Mutational analysis of a minibinder against a DUF1203 protein

The target was a bacterial DUF1203 domain-containing protein.

Target sequence: MEQENKMLRSKKLKPERNTPMTGYRIVAVSDELSERVRTTLKSPQYGHPAFIEIANGCGPCRSCLRKFEEGKEERVLFTYNPFEGISDLPAPGPIFVHREDCKKYEGETFPEELRDLLLVLDGHKKDGMLTRREQIEDGGVDERIQQMLKDPDIEYIQVRNGQAGCFITRIERTANDN

Starting binder sequence: SLFAELHALIQQIKNEDDRQELLGLLLKAQGELVDAFDRAPSMSPEERKRVAAEIRKKFDEIEEIRREVKARQ

The two are predicted to dock like this:
């Protein structure tokens, strides 16, 4: 009774507003994929060998989204297609995950360790077509993500290294009604 | 792109062992190229010249893989 009366008063006194939510989340490489690659040493794309190596660069693990410690950490190199279910568009490419188990990044803000990288944000339509590409040089990545996700033609963002072009992570809107 | 074209060409090779071998070689070359690019921005001008030569060498190796893919088709 009181709860329903509160709801009715709120709806009568203030017209309902649909305020858009532009929250986002980082969708790192799944735990299931990481574990499969670590145990089988086969690339998910095409099934060919993956390789264990000592990190010889600081590019991030695609699971935890932290930089490798060069010369000290082992990683698994494998071929990955970030366009799951779209066979005609993707350019599968090399990515890394820690050889050792690590905690998948689950954040709703951009990973702090990656903010000093040269980054490219690729906005993709639902069918996978690239509609917008933004290079990030000096910070402001969160604002740029928010701005891109206001575009209804952008279904998701892929983050790539601006030098090497390799895939880093995926960005999706959190659920909202508009 | 060069890598997307190479992957498509390799997938047309009927022999599975050949496909597996060529994809592995390509992956290793790509990983080394990524590492070379990662190192270049933090280097002195003299070290950048060395890394630029290394990157060129890796592209030459990838071009050799392209020739090998064609020869196995």
């Amino acid at each position: 009774m009181e709860q329903e009366n509160k709801m009715l008063r709120s709806k009568k006194l203030k017209p309902e507003r649909n305020t858009p939510m532009t929250g986002y989340r980082i969708v790192a490489v799944s735990d299931e994929l990481s574990e499969r690659v670590r145990t089988t040493l086969k690339s998910p794309q095409y099934g060919h060998p993956a390789f264990i190596e000592i990190a010889n660069g600081c590019g991030p693990c695609r699971s935890c989204l932290r930089k490798f410690e060069e010369g000290k950490e082992e990683r698994v190199l494998f071929t990955y297609n970030p366009f799951e279910g779209i066979s005609d568009l993707p350019a599968p490419g090399p990515i890394f995950v820690h050889r050792e188990d690590c905690k998948k990044y689950e954040g709703e803000t951009f990973p702090e360790e990656l903010r000093d990288l040269l980054l490219v944000l690729d906005g993709h339509k639902k069918d996978g077509m690239l509609t917008r590409r933004e290079q990030i040089e000096d910070g402001g990545v969160d604002e740029r993500i928010q701005q891109m996700l206001k575009d209804p033609d952008i279904e998701y963002i892929q983050v790539r290294n601006g030098q090497a072009g390799c895939f880093i992570t995926r960005i999706e809107r959190t659920a909202n009604d508009n | 792109s060069l890598f997307a074209e190479l992957h498509a060409l390799i997938q047309q090779i009927k022999n599975e062992d050949d496909r597996q071998e060529l994809l592995g070689l390509l992956l290793k070359a790509q990983g080394e190229l990524v590492d070379a690019f990662d190192r270049a921005p933090s280097m002195s001008p003299e070290e950048r010249k060395r890394v630029a030569a290394e990157i060129r060498k890796k592209f030459d190796e990838i071009e050799e893989i392209r020739r090998e893919v064609k020869a196995r088709q």

All structures and outcomes were computed rather than measured, with each effect inferred by comparing predicted interfaces.

The first trial mutated binder Lys28 to Asn and Asp38 to Glu. This form was predicted to perform on a par with the incumbent, the best design so far, which here was the starting binder. Asn28 still lay against target Phe51, and Glu38 kept the hydrogen bond to the backbone of target Gly59. Neither mutation was retained.

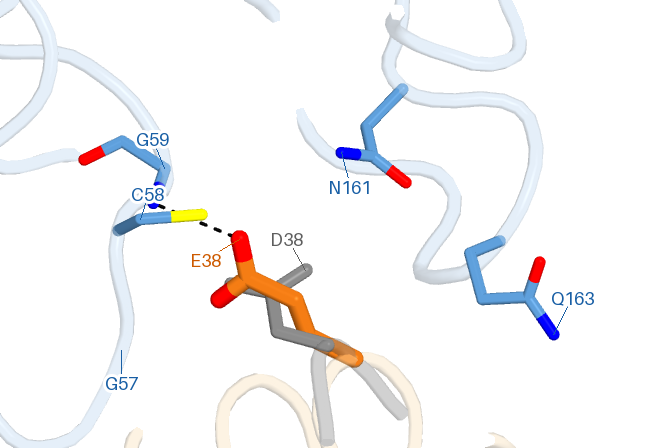
Asp38 to Glu near target Gly59, with the old side chain gray, the new one orange and target residues blue. Here and below, any dashes link polar atoms that lie close in one sampled model; the text follows the consensus of the predictions, so the two can differ.

Relative to the incumbent, Leu23 to Met with Leu27 to Glu was predicted to bind about the same, and was not adopted. Met23 preserved packing on target Tyr46 and His48. Leu27, on the second helix, had rested on target His48, Phe51, Leu77, Phe78 and Pro94. Glu27 gave up Pro94 but hydrogen-bonded to target Ser43, His48 and Thr79, which may have offset the cost of placing a carboxylate in this largely nonpolar site.

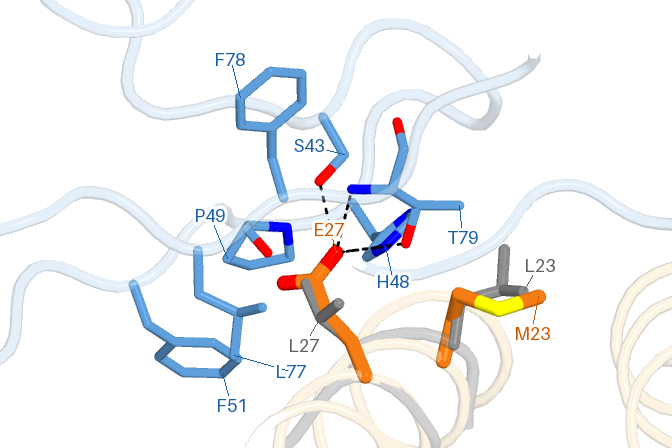
Leu27 to Glu and Leu23 to Met, with target Ser43, His48, Phe51 and Thr79.

Leu23 to Trp with Gln30 to His gave a predicted binder about as tight as the incumbent, which stayed. Trp23 packed on target Tyr46 and His48, and His30 on target Pro94, as their predecessors had. The aromatic rings found no new partners.

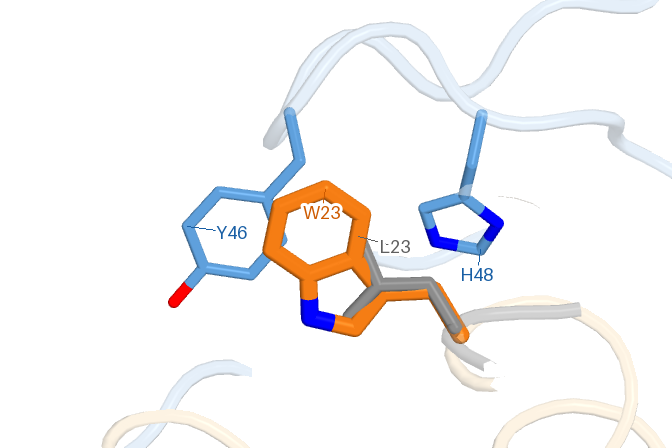
Leu23 to Trp beside target Tyr46 and His48.

The predicted effect of Ser1 to Asn, Leu23 to Gln and Leu27 to Phe was strongly detrimental. Position 1 had no stable target contact, and Gln23 kept both of leucine's partners. Phe27 touched target His48, Thr79 and Pro94 but lost Phe51, Leu77 and Phe78. A poor fit of the rigid ring was the likeliest cause, although it was not tested alone.

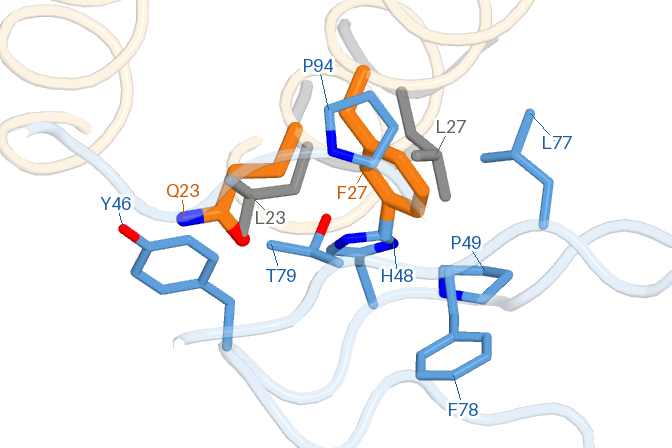
Leu27 to Phe and Leu23 to Gln, with target His48, Leu77, Phe78 and Pro94.

With Gln11 to Arg and Leu27 to Ile, predicted affinity fell below the incumbent's. Arg11, on the first helix, still packed on target Tyr46. Ile27 kept all of leucine's partners and added target Thr79, while binder Val34 lost target Phe96. These contacts did not clearly explain the decline.

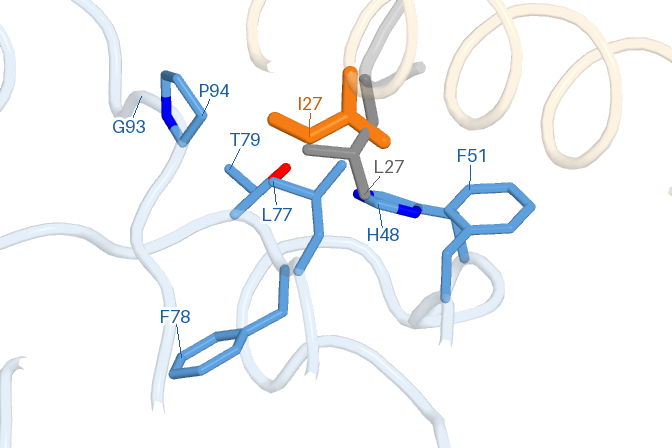
Leu27 to Ile among target His48, Phe51, Leu77, Phe78 and Pro94.

The form carrying Gln11 to Asn, Leu23 to Ser and Phe37 to Leu was predicted to match the incumbent, and was set aside. The shorter Asn11 only grazed target Tyr46, and Ser23 lost it while keeping target His48. Leu37 maintained packing on target Ala164. Binder Gln20 and Leu27 both stopped packing on His48, though Gln20 gained target Pro49. Some thinning of this region was apparently tolerable.

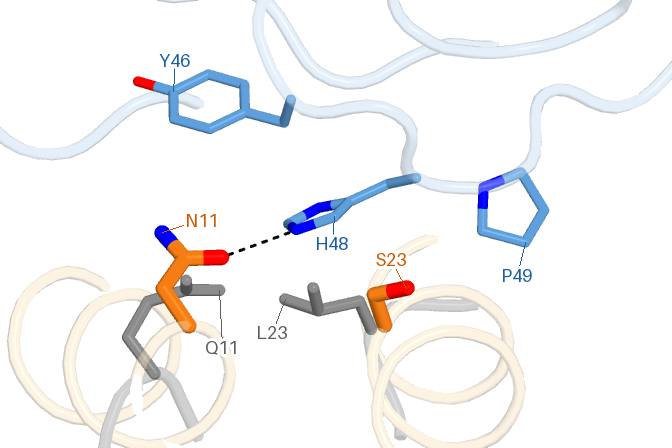
Leu23 to Ser and Gln11 to Asn near target Tyr46 and His48.

Gln20 to Asn with Leu23 to Val was predicted to bind worse than the incumbent. Asn20 packed on target His48 and Pro49 but lacked glutamine's hydrogen bond to the His48 backbone. Val23 did not reach target Tyr46, and binder Leu27 lost His48. Because the serine variant had tolerated similar packing losses, the missing bond or valine's low helix propensity may have mattered more.

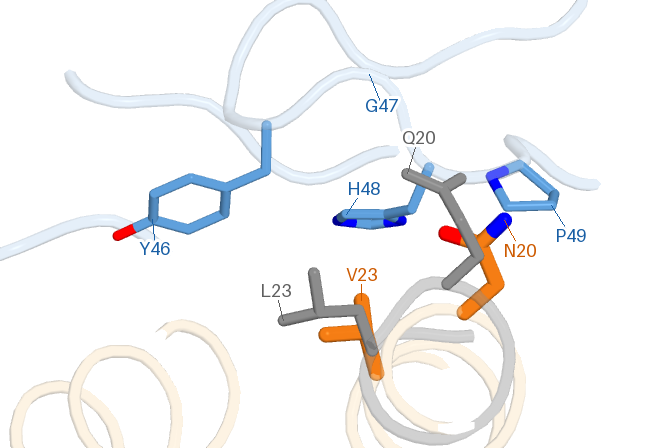
Gln20 to Asn and Leu23 to Val beside target Tyr46, His48 and Pro49.

Leu23 to Val with Val34 to Pro yielded a much looser predicted binder. Val23 again missed target Tyr46, while Pro34 kept target Ala164 and Cys166 but lost Phe96. The binder shifted, breaking the packing of Gln20 and Leu27 on target His48 and of Gln30 on target Pro94. Proline cannot donate a backbone hydrogen bond and may have distorted the main binding helix.

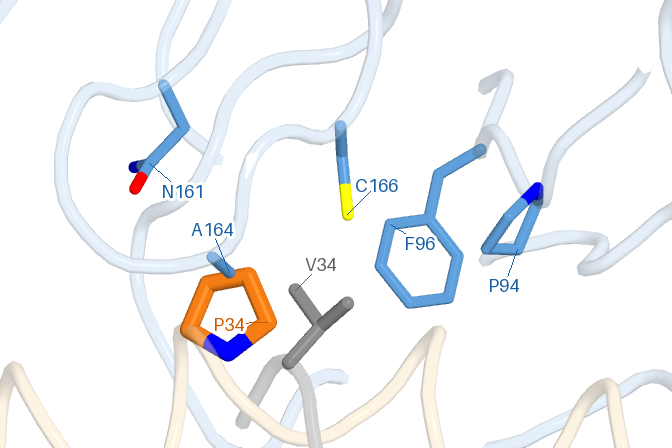
Val34 to Pro near target Phe96, Ala164 and Cys166.

The computed effect of Asp35 to Thr and Arg39 to Tyr was neutral, so neither was kept. Asp35 had formed a salt bridge with target Arg75 while lying near the like charge of target Glu53. Thr35 removed that repulsion and hydrogen-bonded to Arg75 instead. Tyr39 traded a bond to the backbone of target Asn56 for packing on target Gly57, Cys58 and Glu70, with hydrogen bonds to Glu70 and the Cys58 backbone. Gains and losses seemingly balanced.

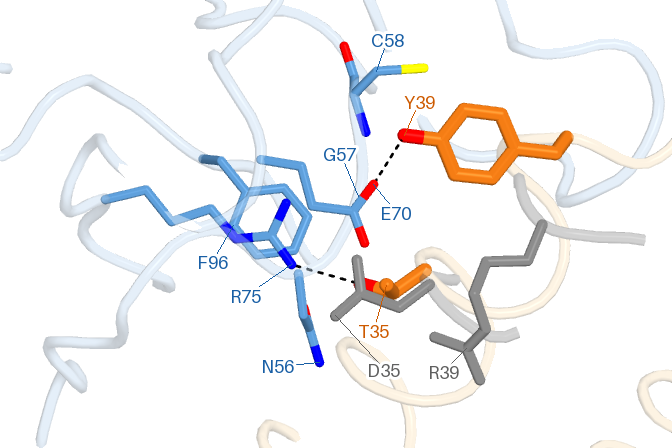
Asp35 to Thr and Arg39 to Tyr, with target Asn56, Cys58, Glu70 and Arg75.

For Gln11 to Ile, Leu27 to Ala and Asp35 to Leu, predicted affinity was greatly diminished. The variant could not be placed reliably on the target. Alanine would leave much of the Leu27 site empty, and Leu35 would offer target Arg75 no polar partner, but the individual contributions were unresolved.

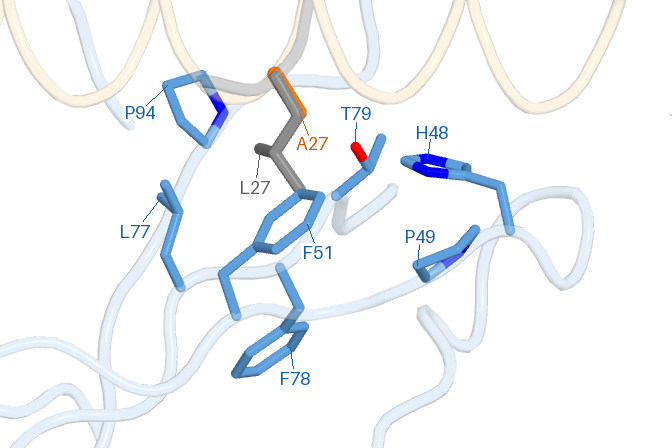
Leu27 to Ala near target Phe51, Leu77 and Phe78, with the variant laid onto the earlier design's pose.

The form with Lys28 to Tyr and Asp35 to Gln was predicted to perform far worse than the incumbent. Its binding position was also uncertain. Tyrosine might have crowded target Phe51, and glutamine could not form the salt bridge to target Arg75. Losing that charge was an incomplete explanation, since the Thr35 variant had been tolerated.

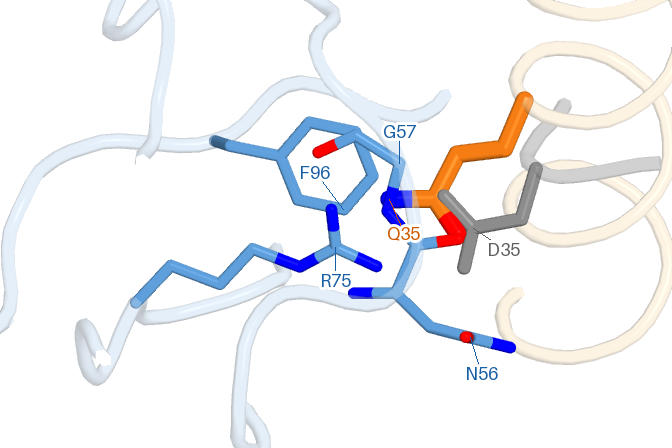
Asp35 to Gln near target Asn56 and Arg75, with the variant superimposed on the earlier design's pose.

Relative to the incumbent, Leu23 to Asn with Lys28 to Pro was expected to bind worse. Asn23 lost target Tyr46, and binder Leu27 lost target His48. Pro28 still touched target Phe51, but a proline within the helix plausibly strained the backbone next to Leu27.

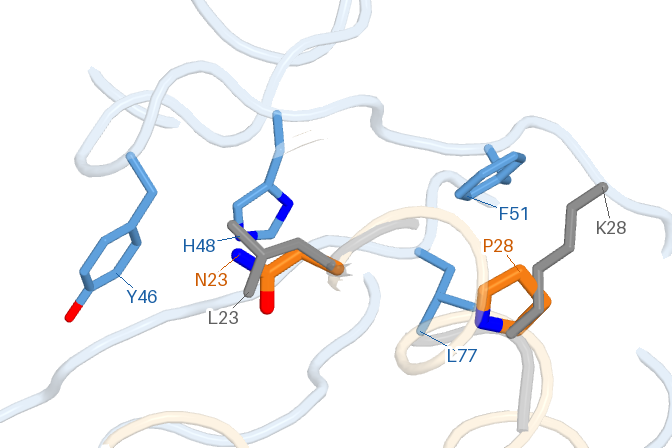
Lys28 to Pro and Leu23 to Asn, with target Tyr46, His48 and Phe51.

Leu23 to Gln, Phe37 to Tyr and Pro41 to Glu produced a tighter predicted binder, which became the incumbent. Gln23 packed only on target His48, and Tyr37 added target Gln163 to the existing Ala164 contact. Pro41 had scarcely reached Gln163, whereas Glu41 packed on it and hydrogen-bonded to the backbone of target Leu118. Better anchoring at this end of the second helix was a plausible reason, although no mutation was isolated.

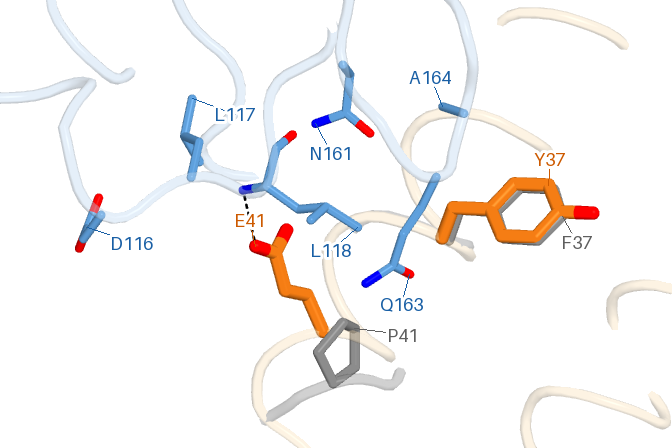
Pro41 to Glu and Phe37 to Tyr, with target Leu118, Gln163 and Ala164.

The modelled effect of His7 to Phe and Ala8 to Arg on binding was neutral, and the incumbent remained. Phe7 kept histidine's packing on target Tyr46 and Pro92 and added Ala91. Arg8, replacing a residue with no stable contact, only brushed target Leu89, Pro90 and Ala91. Binder Gln11 lost Tyr46, perhaps cancelling any gain.

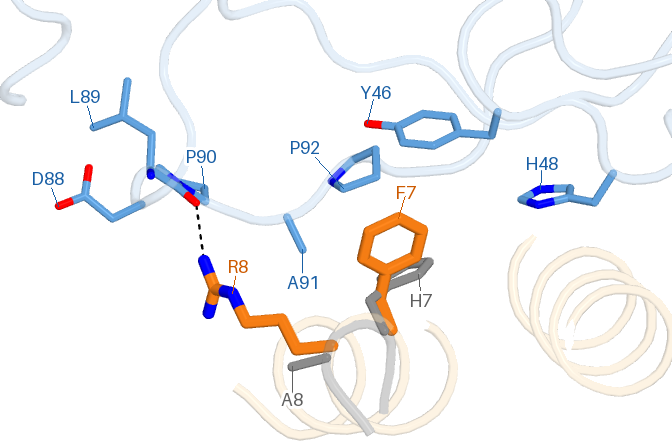
His7 to Phe and Ala8 to Arg near target Tyr46, Pro90, Ala91 and Pro92.

With Gln20 to Leu and Met43 to Ala, predicted affinity improved, and both were carried forward. In the incumbent, Gln20 had packed on target His48 without its earlier hydrogen bond, and Leu20 kept that contact. Position 43, in a loop, had no stable target contact in either form. A nonpolar side chain may have suited the histidine ring better, but the contacts alone did not explain the gain.

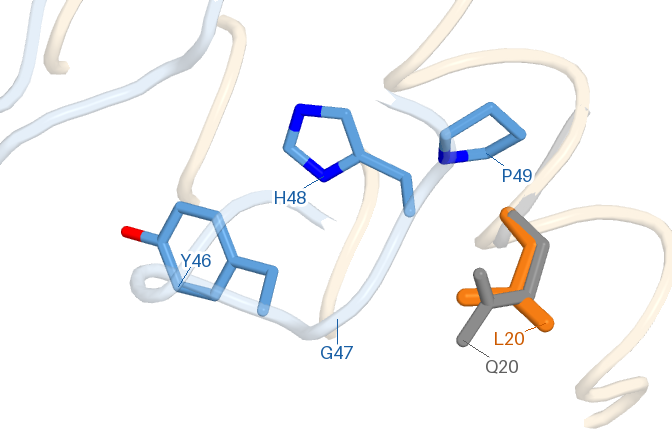
Gln20 to Leu beside target His48 and Pro49.

The form with Gln23 to Asp, Leu27 to Tyr and Asp35 to Arg was predicted to perform far worse than the incumbent. No dependable complex emerged. Asp23 would put a short, charged group beside target Tyr46 and His48, Tyr27 might overfill the leucine site, and Arg35 would face the like charge of target Arg75. Any of these could have contributed.

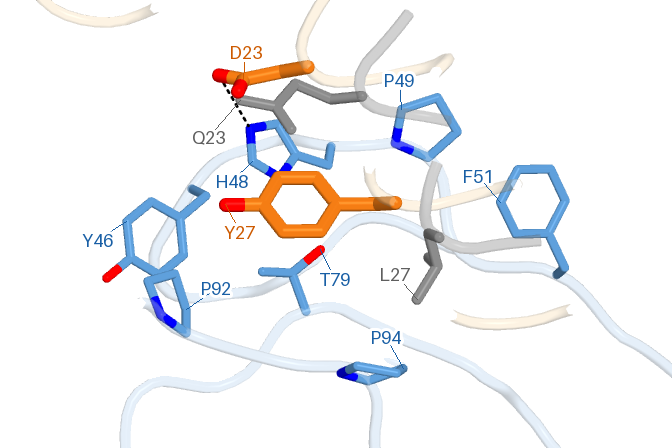
Leu27 to Tyr and Gln23 to Asp near target Tyr46, His48 and Phe51, with the variant laid onto the earlier design's pose.

The best design overall carried Gln20 to Leu, Leu23 to Gln, Phe37 to Tyr, Pro41 to Glu and Met43 to Ala. It was predicted to bind far better than the starting binder, with a confidently modelled interface.

Final binder sequence: SLFAELHALIQQIKNEDDRLELQGLLLKAQGELVDAYDRAESASPEERKRVAAEIRKKFDEIEEIRREVKARQ

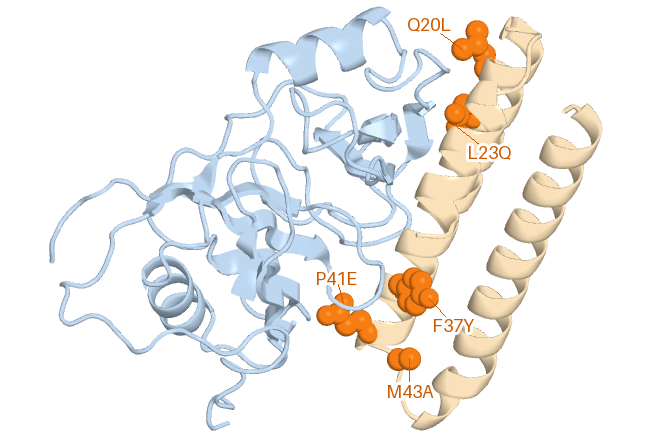
The final complex, with the target pale blue, the binder pale orange and side chains that differ from the start as orange spheres.

The predictions favored an unbroken second helix with binder Leu27 seated among target His48, Phe51, Leu77, Phe78, Thr79 and Pro94. Only the glutamate variant matched leucine there, while variants with Ala, Ile, Phe or Tyr fared worse, always alongside other mutations. Target Tyr46 and His48 accepted varied packing partners, supplied in the final design by binder His7, Gln11, Leu20 and Gln23.

Further along, the predictions favored a nonpolar binder Val34 against target Phe96 and Cys166, and a short polar partner for target Arg75, either Asp or Thr, at position 35. Binder Asp38 and Arg39 provided hydrogen bonds to the backbone of the target loop from Asn56 to Gly59. The preferred end of the helix had an aromatic Tyr37 on target Gln163 and Ala164, with Glu41 bonding to the backbone of target Leu118. The combinations to avoid included proline at binder positions 28 or 34, Val, Asn or Asp at 23, and Leu, Gln or Arg at 35.